Q: The target is a DUF2442 domain-containing protein: MGKLNIDIVATPVFNNNVCIDLLFEDGTRFYDKDHGIDFDLVIKEGPGGGWPNIDLRGSKEEVRAWLEANEWEDIDWMMEDWEE

The starting antibody Fv, with heavy (HC) and light (LC) chains each numbered sequentially, is: VH: QVQLVQSGAEVKKPGASVKVSCKASGYTFTDSYTNWMRQAPGQGLEWMGWIYSYDGRTTYADKFQGRVTFTLDTSISTAYMELSRLRSDDTAVYYCARKGEEGPGLEYWGQGTLVTVSS VL: DVVMTQSPLSLPVTLGQPASISCRSSQSPSHPRLRRLRHWYLQKPGQSPQLLIYLLSNRFSGVPDRFSGSGSGTDFTLKISRVEAEDVGVYYCMQILQLRLTFGQGTKLEIK

Folding the sequences together gives this model.
């Protein structure tokens, strides 16, 4: 189990000041599907504005599968930043 | 009207430190990032890092890690940049900048602070 | 580290003629939607930089519609359809990637 830090085009969803989900531009949410992975919100909006920064948490294989399923590119290069 | 007002020009000797202030007015200081840039004479803009006013979290560009420190005084809506062990090639105009209301991008810039480092 | 390569670095233009400035990043965001986090600034002589274009193609309030931005992949471009005297200054592209900001070297636009 480990993590991968990414920027993501989404809006954090809060309940009682706790981030519970991410809303994507197409109206779907991170937890609409059971991907076998979780996320942690690191920063809700970037330093020049823009989108949140998160940690994806799970097995390396499950996080990679999620990236492949969600239009990410250069995934081999991204996974070089994987942290255990 | 939103403004970022910086402290005045400084002349320093090599090995000294400088602390530049950036006072925000006309908007809420909390939940905001202050980015710091510099611009050497005749050169381009160089990002130095940012500080987040909500929790004081910082990120420094690798070039400045270990020499620069960002701090806040939220009671007076002011961010600070301190650069230590100054060298002559640290001579530059230093800017603070922030996101505005319209969207991402650095809408608000301070007027700049000239720091001259000379023997 | 990300390197932003801006071209040209010096741009002499006749008044009324078009101008084009490009930027290429050594590393682009790994998601197409994140590549929109790219901006343009103008620094007029003796002034602080001012925001021109944000999110690749959105003109900031008060920026004339003769300015436009576009891009794909690692490359993005600022165009001025008809250069005016007030456009003189240095243009900077900027990208945000993994919470870090990178500026291009600047393009000095001058009237010839």

A: All structures and binding outcomes here are computed predictions, not measurements.

Q: What does HC p.Arg57Ile + LC p.Ile96His do? HC Arg57 hydrogen-bonds to target Val42's backbone and touches target Ile43; LC Ile96 rests against target Gly48.

A: It comes out behind in the prediction. LC His96 still meets target Gly48, but HC Ile57 has no lasting contact. The lost hydrogen bond may matter, though either change could be responsible.

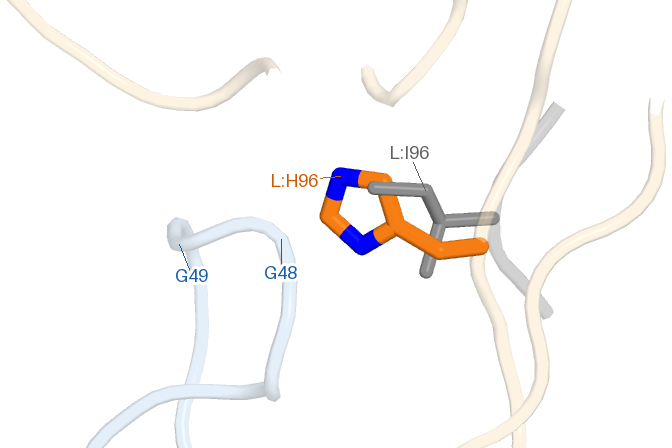
LC p.Ile96His beside target Gly48 and Gly49, with the old side chain gray, the new one orange and target residues blue. Here and below, any dashes link polar atoms that lie close in one sampled model; only those that persist from model to model count as bonds in the text.

Q: And LC p.His31Tyr + p.Leu99Val? The histidine hydrogen-bonds to target Asn70's backbone and touches Glu71 and Trp72; the leucine lies against target Ile43, Pro47 and Asn53.

A: The pair is predicted to destabilize the complex greatly. No reliable binding arrangement emerges, so contacts cannot explain why.

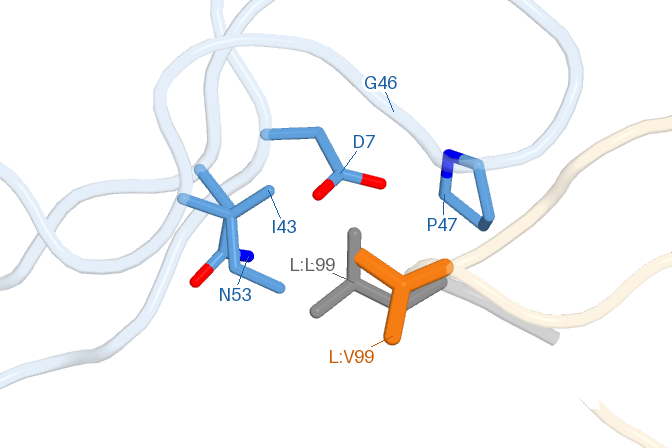
LC p.Leu99Val with target Ile43, Pro47 and Asn53.

Q: What about HC p.Lys99Thr + LC p.Ser30Gly? The lysine salt-bridges target Glu45 and touches Gly48 and Gly49. The serine contacts target Trp72 and Met78 and shares a backbone hydrogen bond with Glu73.

A: This design is predicted to be deleterious. Its placement is uncertain, and the two effects cannot be separated.

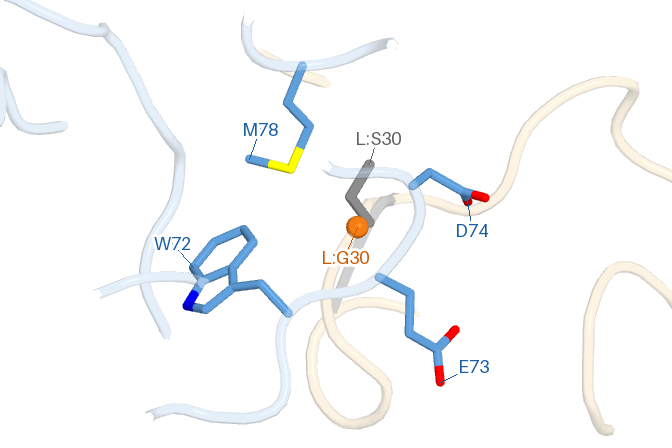
LC p.Ser30Gly with target Trp72, Glu73 and Met78.

Q: Suppose only that partner of target Glu45 changes, with HC p.Lys99Asn?

A: It falls far behind the start in the prediction, with no dependable structure. Asparagine, like threonine, is short and uncharged, suggesting that the salt bridge matters.

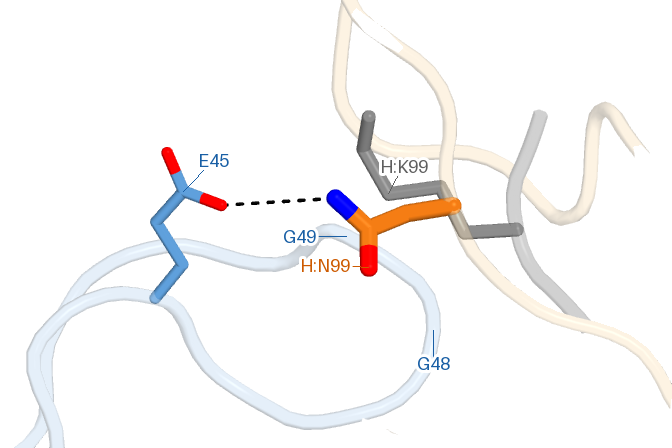
HC p.Lys99Asn with target Glu45, Gly48 and Gly49.

Q: LC Leu97 only grazes target Asp7. How does LC p.Leu97Val fare?

A: It is predicted to be neutral and is not kept. Valine brushes the same residue, so little seems to be at stake.

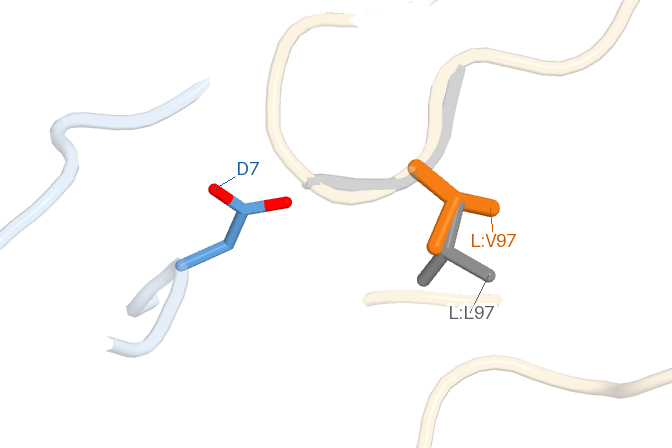
LC p.Leu97Val with target Asp7.

Q: LC p.Arg33Leu replaces an arginine that touches target Val9 and salt-bridges Glu25. What happens?

A: The change is predicted to stabilize the complex, and this design becomes the current lead. Leucine keeps the contact with target Val9, while the bridge disappears and LC His31 leaves target Glu71. A compact hydrophobic group may suit the valine better, and LC Arg36 already pairs with target Glu25.

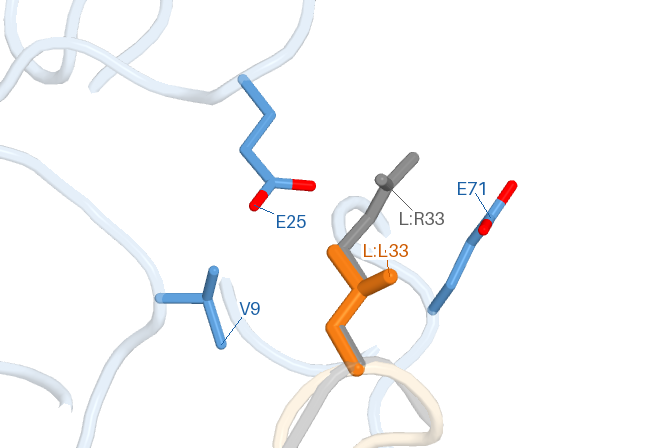
LC p.Arg33Leu with target Val9, Glu25 and Glu71.

Q: What of LC p.Ser30Gly alone? Here serine touches target Trp72 and Met78 and makes two hydrogen bonds to Glu73's backbone.

A: It comes out level in the prediction, so the current lead stands. Glycine keeps only the backbone-to-backbone bond, suggesting that the side chain is dispensable.

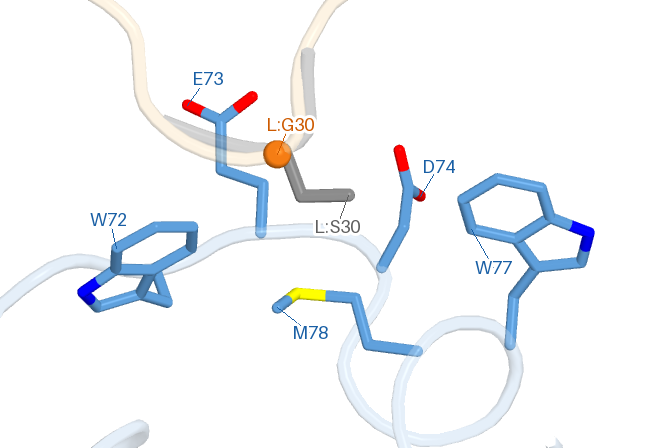
LC p.Ser30Gly with target Trp72, Glu73 and Met78.

Q: And HC p.Tyr33Phe + LC p.Gln98Lys? The tyrosine contacts target Ile43, Glu45, Gly46 and Pro47, hydrogen-bonding to Glu45's backbone. The glutamine's backbone bonds to target Asp7.

A: Together they are predicted to be beneficial, and both enter the current lead. HC Phe33 lets go of target Glu45 but retains the other packing. LC Lys98 keeps the backbone bond and adds a salt bridge to target Asp81. Either the new charge pair or the less polar ring could help.

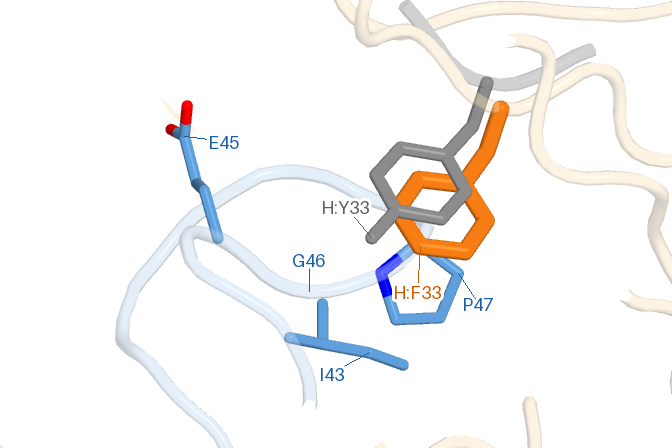
HC p.Tyr33Phe with target Ile43, Glu45, Gly46 and Pro47.

Q: How about HC p.Arg57Asn + LC p.Ser30Asp? The arginine engages target Val42 and Ile43, and the serine target Trp72, Glu73 and Met78.

A: The prediction puts this far behind the current lead. HC Asn57 makes no stable contact, and LC Asp30 brings a negative charge near target Asp74. Repulsion and the lost arginine contacts are both plausible causes.

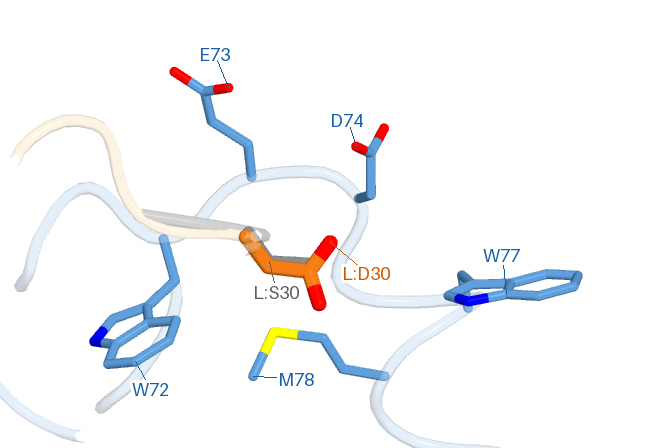
LC p.Ser30Asp with target Trp72, Glu73, Asp74 and Met78.

Q: What follows from HC p.Leu106Ser + LC p.Ser30Gly? The leucine skims target Pro47 and Gly48; the serine still meets target Trp72, Glu73 and Met78.

A: This design comes out ahead in the prediction and becomes the current lead. HC Ser106 has no persistent contact, and LC Gly30 keeps its backbone bond. Elsewhere, HC Tyr52 reaches target Ile43, LC Leu97 meets target Trp77, and LC His39 bonds to target Gly48's backbone. HC Asn35 loses its hydrogen bond and HC Lys99 some packing. Since glycine alone is neutral in an earlier design, HC Ser106 or the combination may let the loops resettle.

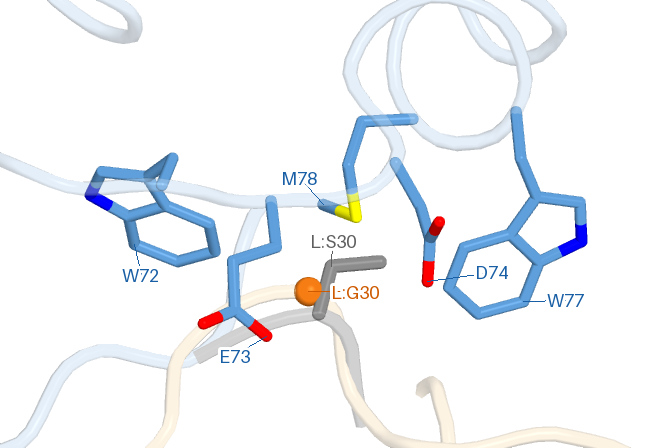
LC p.Ser30Gly with target Trp72, Glu73, Trp77 and Met78.

Q: HC Phe33 sits against target Ile43, Gly46 and Pro47. What if HC p.Phe33Tyr puts the hydroxyl back?

A: That is predicted to be strongly deleterious. The ring trades target Ile43 for Gly49, and LC Arg36 loses target Trp51, although other HC residues gain contacts. In this setting, the hydroxyl probably displaces the ring from a favorable hydrophobic seat.

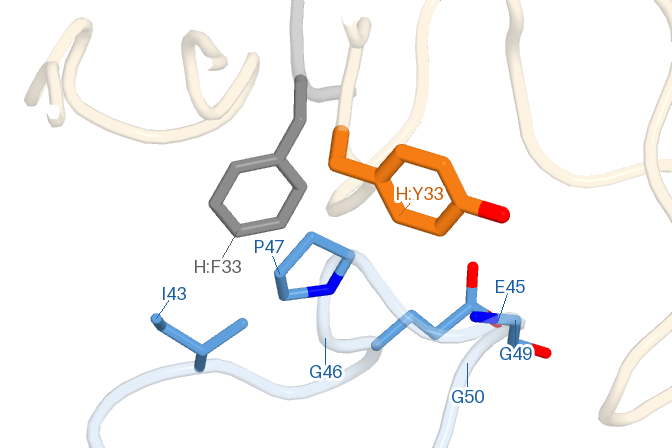
HC p.Phe33Tyr with target Ile43, Gly46, Pro47 and Gly49.

Q: And LC p.Leu34Asp + p.Leu97Ile? LC Leu34 nestles against target Asp7, Val9 and Trp72, and LC Leu97 against target Trp77.

A: They are predicted to destabilize the complex severely. LC Ile97 holds its contact, but LC Asp34 hardly reaches its neighbors. A carboxylate likely fits poorly beside hydrophobic residues and another aspartate, though its effect is not isolated.

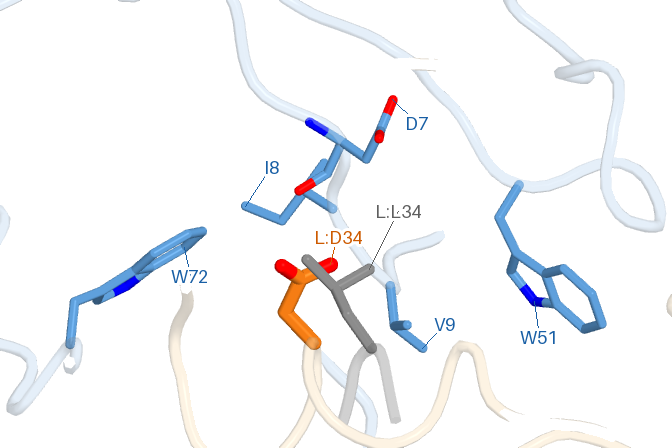
LC p.Leu34Asp with target Asp7, Val9 and Trp72.

Q: LC Lys98 now lies along target Trp77 and salt-bridges Asp81. What does LC p.Lys98Asn do?

A: It lands far behind in the prediction. Asparagine makes a backbone bond to target Asp7 but loses both of lysine's partners, and LC Leu97 also leaves target Trp77. Length and positive charge appear valuable here.

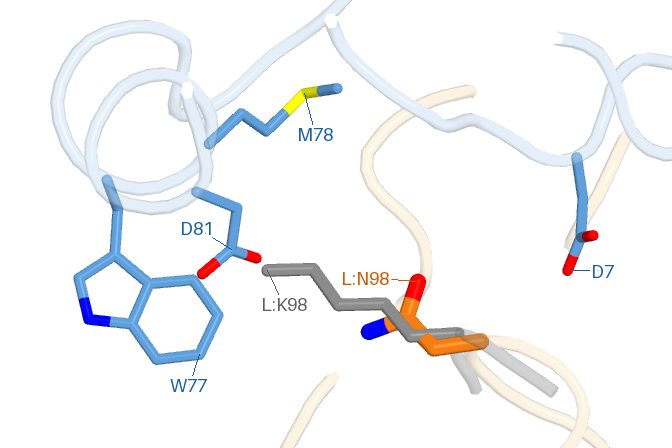
LC p.Lys98Asn with target Asp7, Trp77 and Asp81.

Q: What about LC p.Pro29Tyr + p.His39Ser? The proline lightly brushes target Asp74 and Trp77; the histidine bonds to target Gly48's backbone.

A: A strongly deleterious effect is predicted. LC Tyr29 gains a bond to target Asp7's backbone and contacts Asp7 and Met78, but LC Ser39 disengages and LC Arg36 loses target Trp51. Those losses, or removing proline's rigidity, may outweigh the gains.

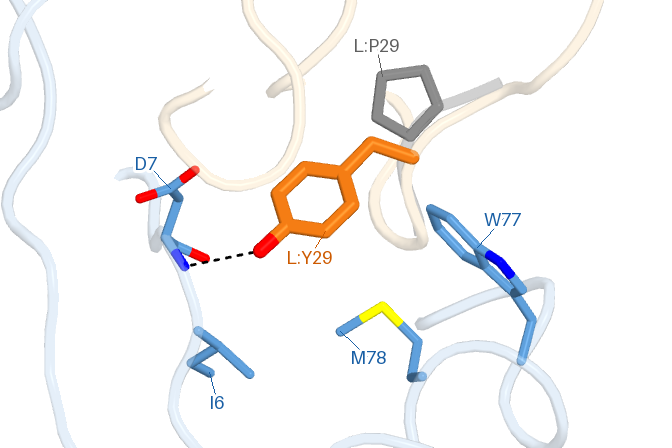
LC p.Pro29Tyr with target Asp7, Trp77 and Met78.

Q: LC Gln27 leans on target Trp77. How does LC p.Gln27Leu compare?

A: It comes out behind in the prediction. Leucine scarcely reaches the ring, and LC Lys98 loses packing against target Asp81. The branched side chain may fit less well despite being more hydrophobic.

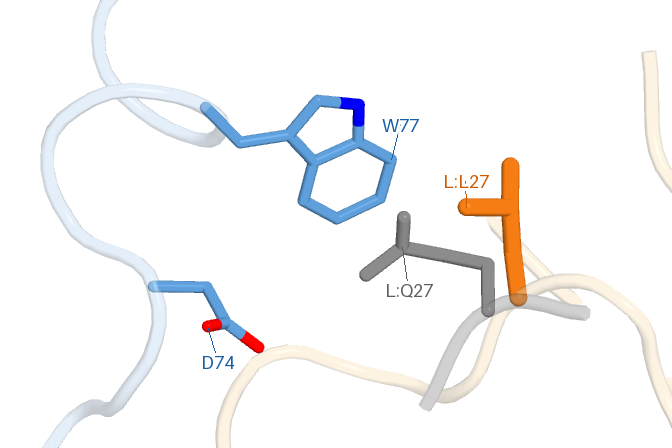
LC p.Gln27Leu with target Asp74 and Trp77.

Q: And LC p.Arg35Met + p.Leu99Lys? The arginine salt-bridges target Glu73; the leucine touches target Pro47 and Asn53.

A: The pair is predicted to destabilize the complex. LC Lys99 keeps the packing and adds a hydrogen bond to target Asn5, while LC Met35 has no steady partner. Despite added contacts elsewhere, losing the bridge or partly burying lysine's charge may cost more.

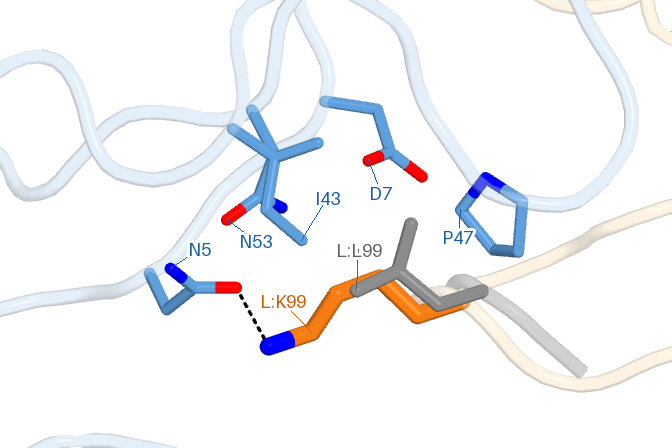
LC p.Leu99Lys with target Asn5, Pro47 and Asn53.

Q: Which design is best overall?

A: The current lead, carrying HC p.Tyr33Phe + p.Leu106Ser and LC p.Ser30Gly + p.Arg33Leu + p.Gln98Lys. It comes out far ahead of the start in the prediction, with a confidently modelled interface.

Its sequence is: VH: QVQLVQSGAEVKKPGASVKVSCKASGYTFTDSFTNWMRQAPGQGLEWMGWIYSYDGRTTYADKFQGRVTFTLDTSISTAYMELSRLRSDDTAVYYCARKGEEGPGSEYWGQGTLVTVSS VL: DVVMTQSPLSLPVTLGQPASISCRSSQSPGHPLLRRLRHWYLQKPGQSPQLLIYLLSNRFSGVPDRFSGSGSGTDFTLKISRVEAEDVGVYYCMQILKLRLTFGQGTKLEIK

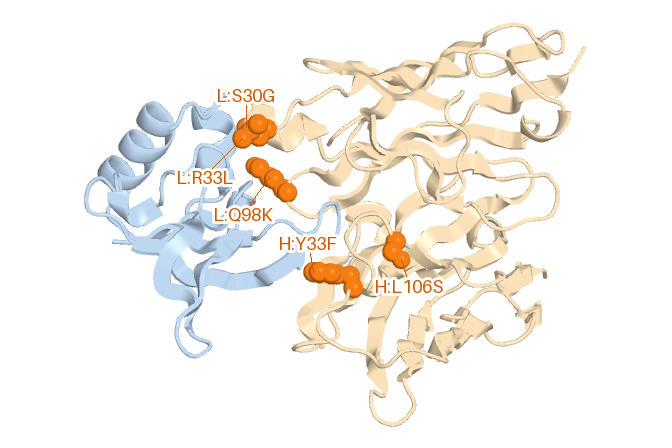
The whole final complex, with the target pale blue, the binder pale orange and side chains differing from the start as orange spheres.

Q: What does this target want from a binder?

A: The predictions favor long, positive side chains facing its acids: HC Lys99 at target Glu45, LC Lys98 at target Asp81, and probably LC Arg35 and Arg36 at target Glu73 and Glu25. They favor nonpolar packing elsewhere: HC Phe33 on target Ile43 and Pro47, LC Leu33 on target Val9, and, less certainly, leucines at LC 34 and 99. LC Gln27 suits target Trp77, while glycine suffices at LC 30, where the backbone makes the bond, alongside a small serine at HC 106.

They disfavor asparagine in place of either lysine, tyrosine at HC 33 and leucine at LC 27. Paired changes also caution against acids at LC 30 or 34, and against removing HC Arg57, LC His31 or LC His39.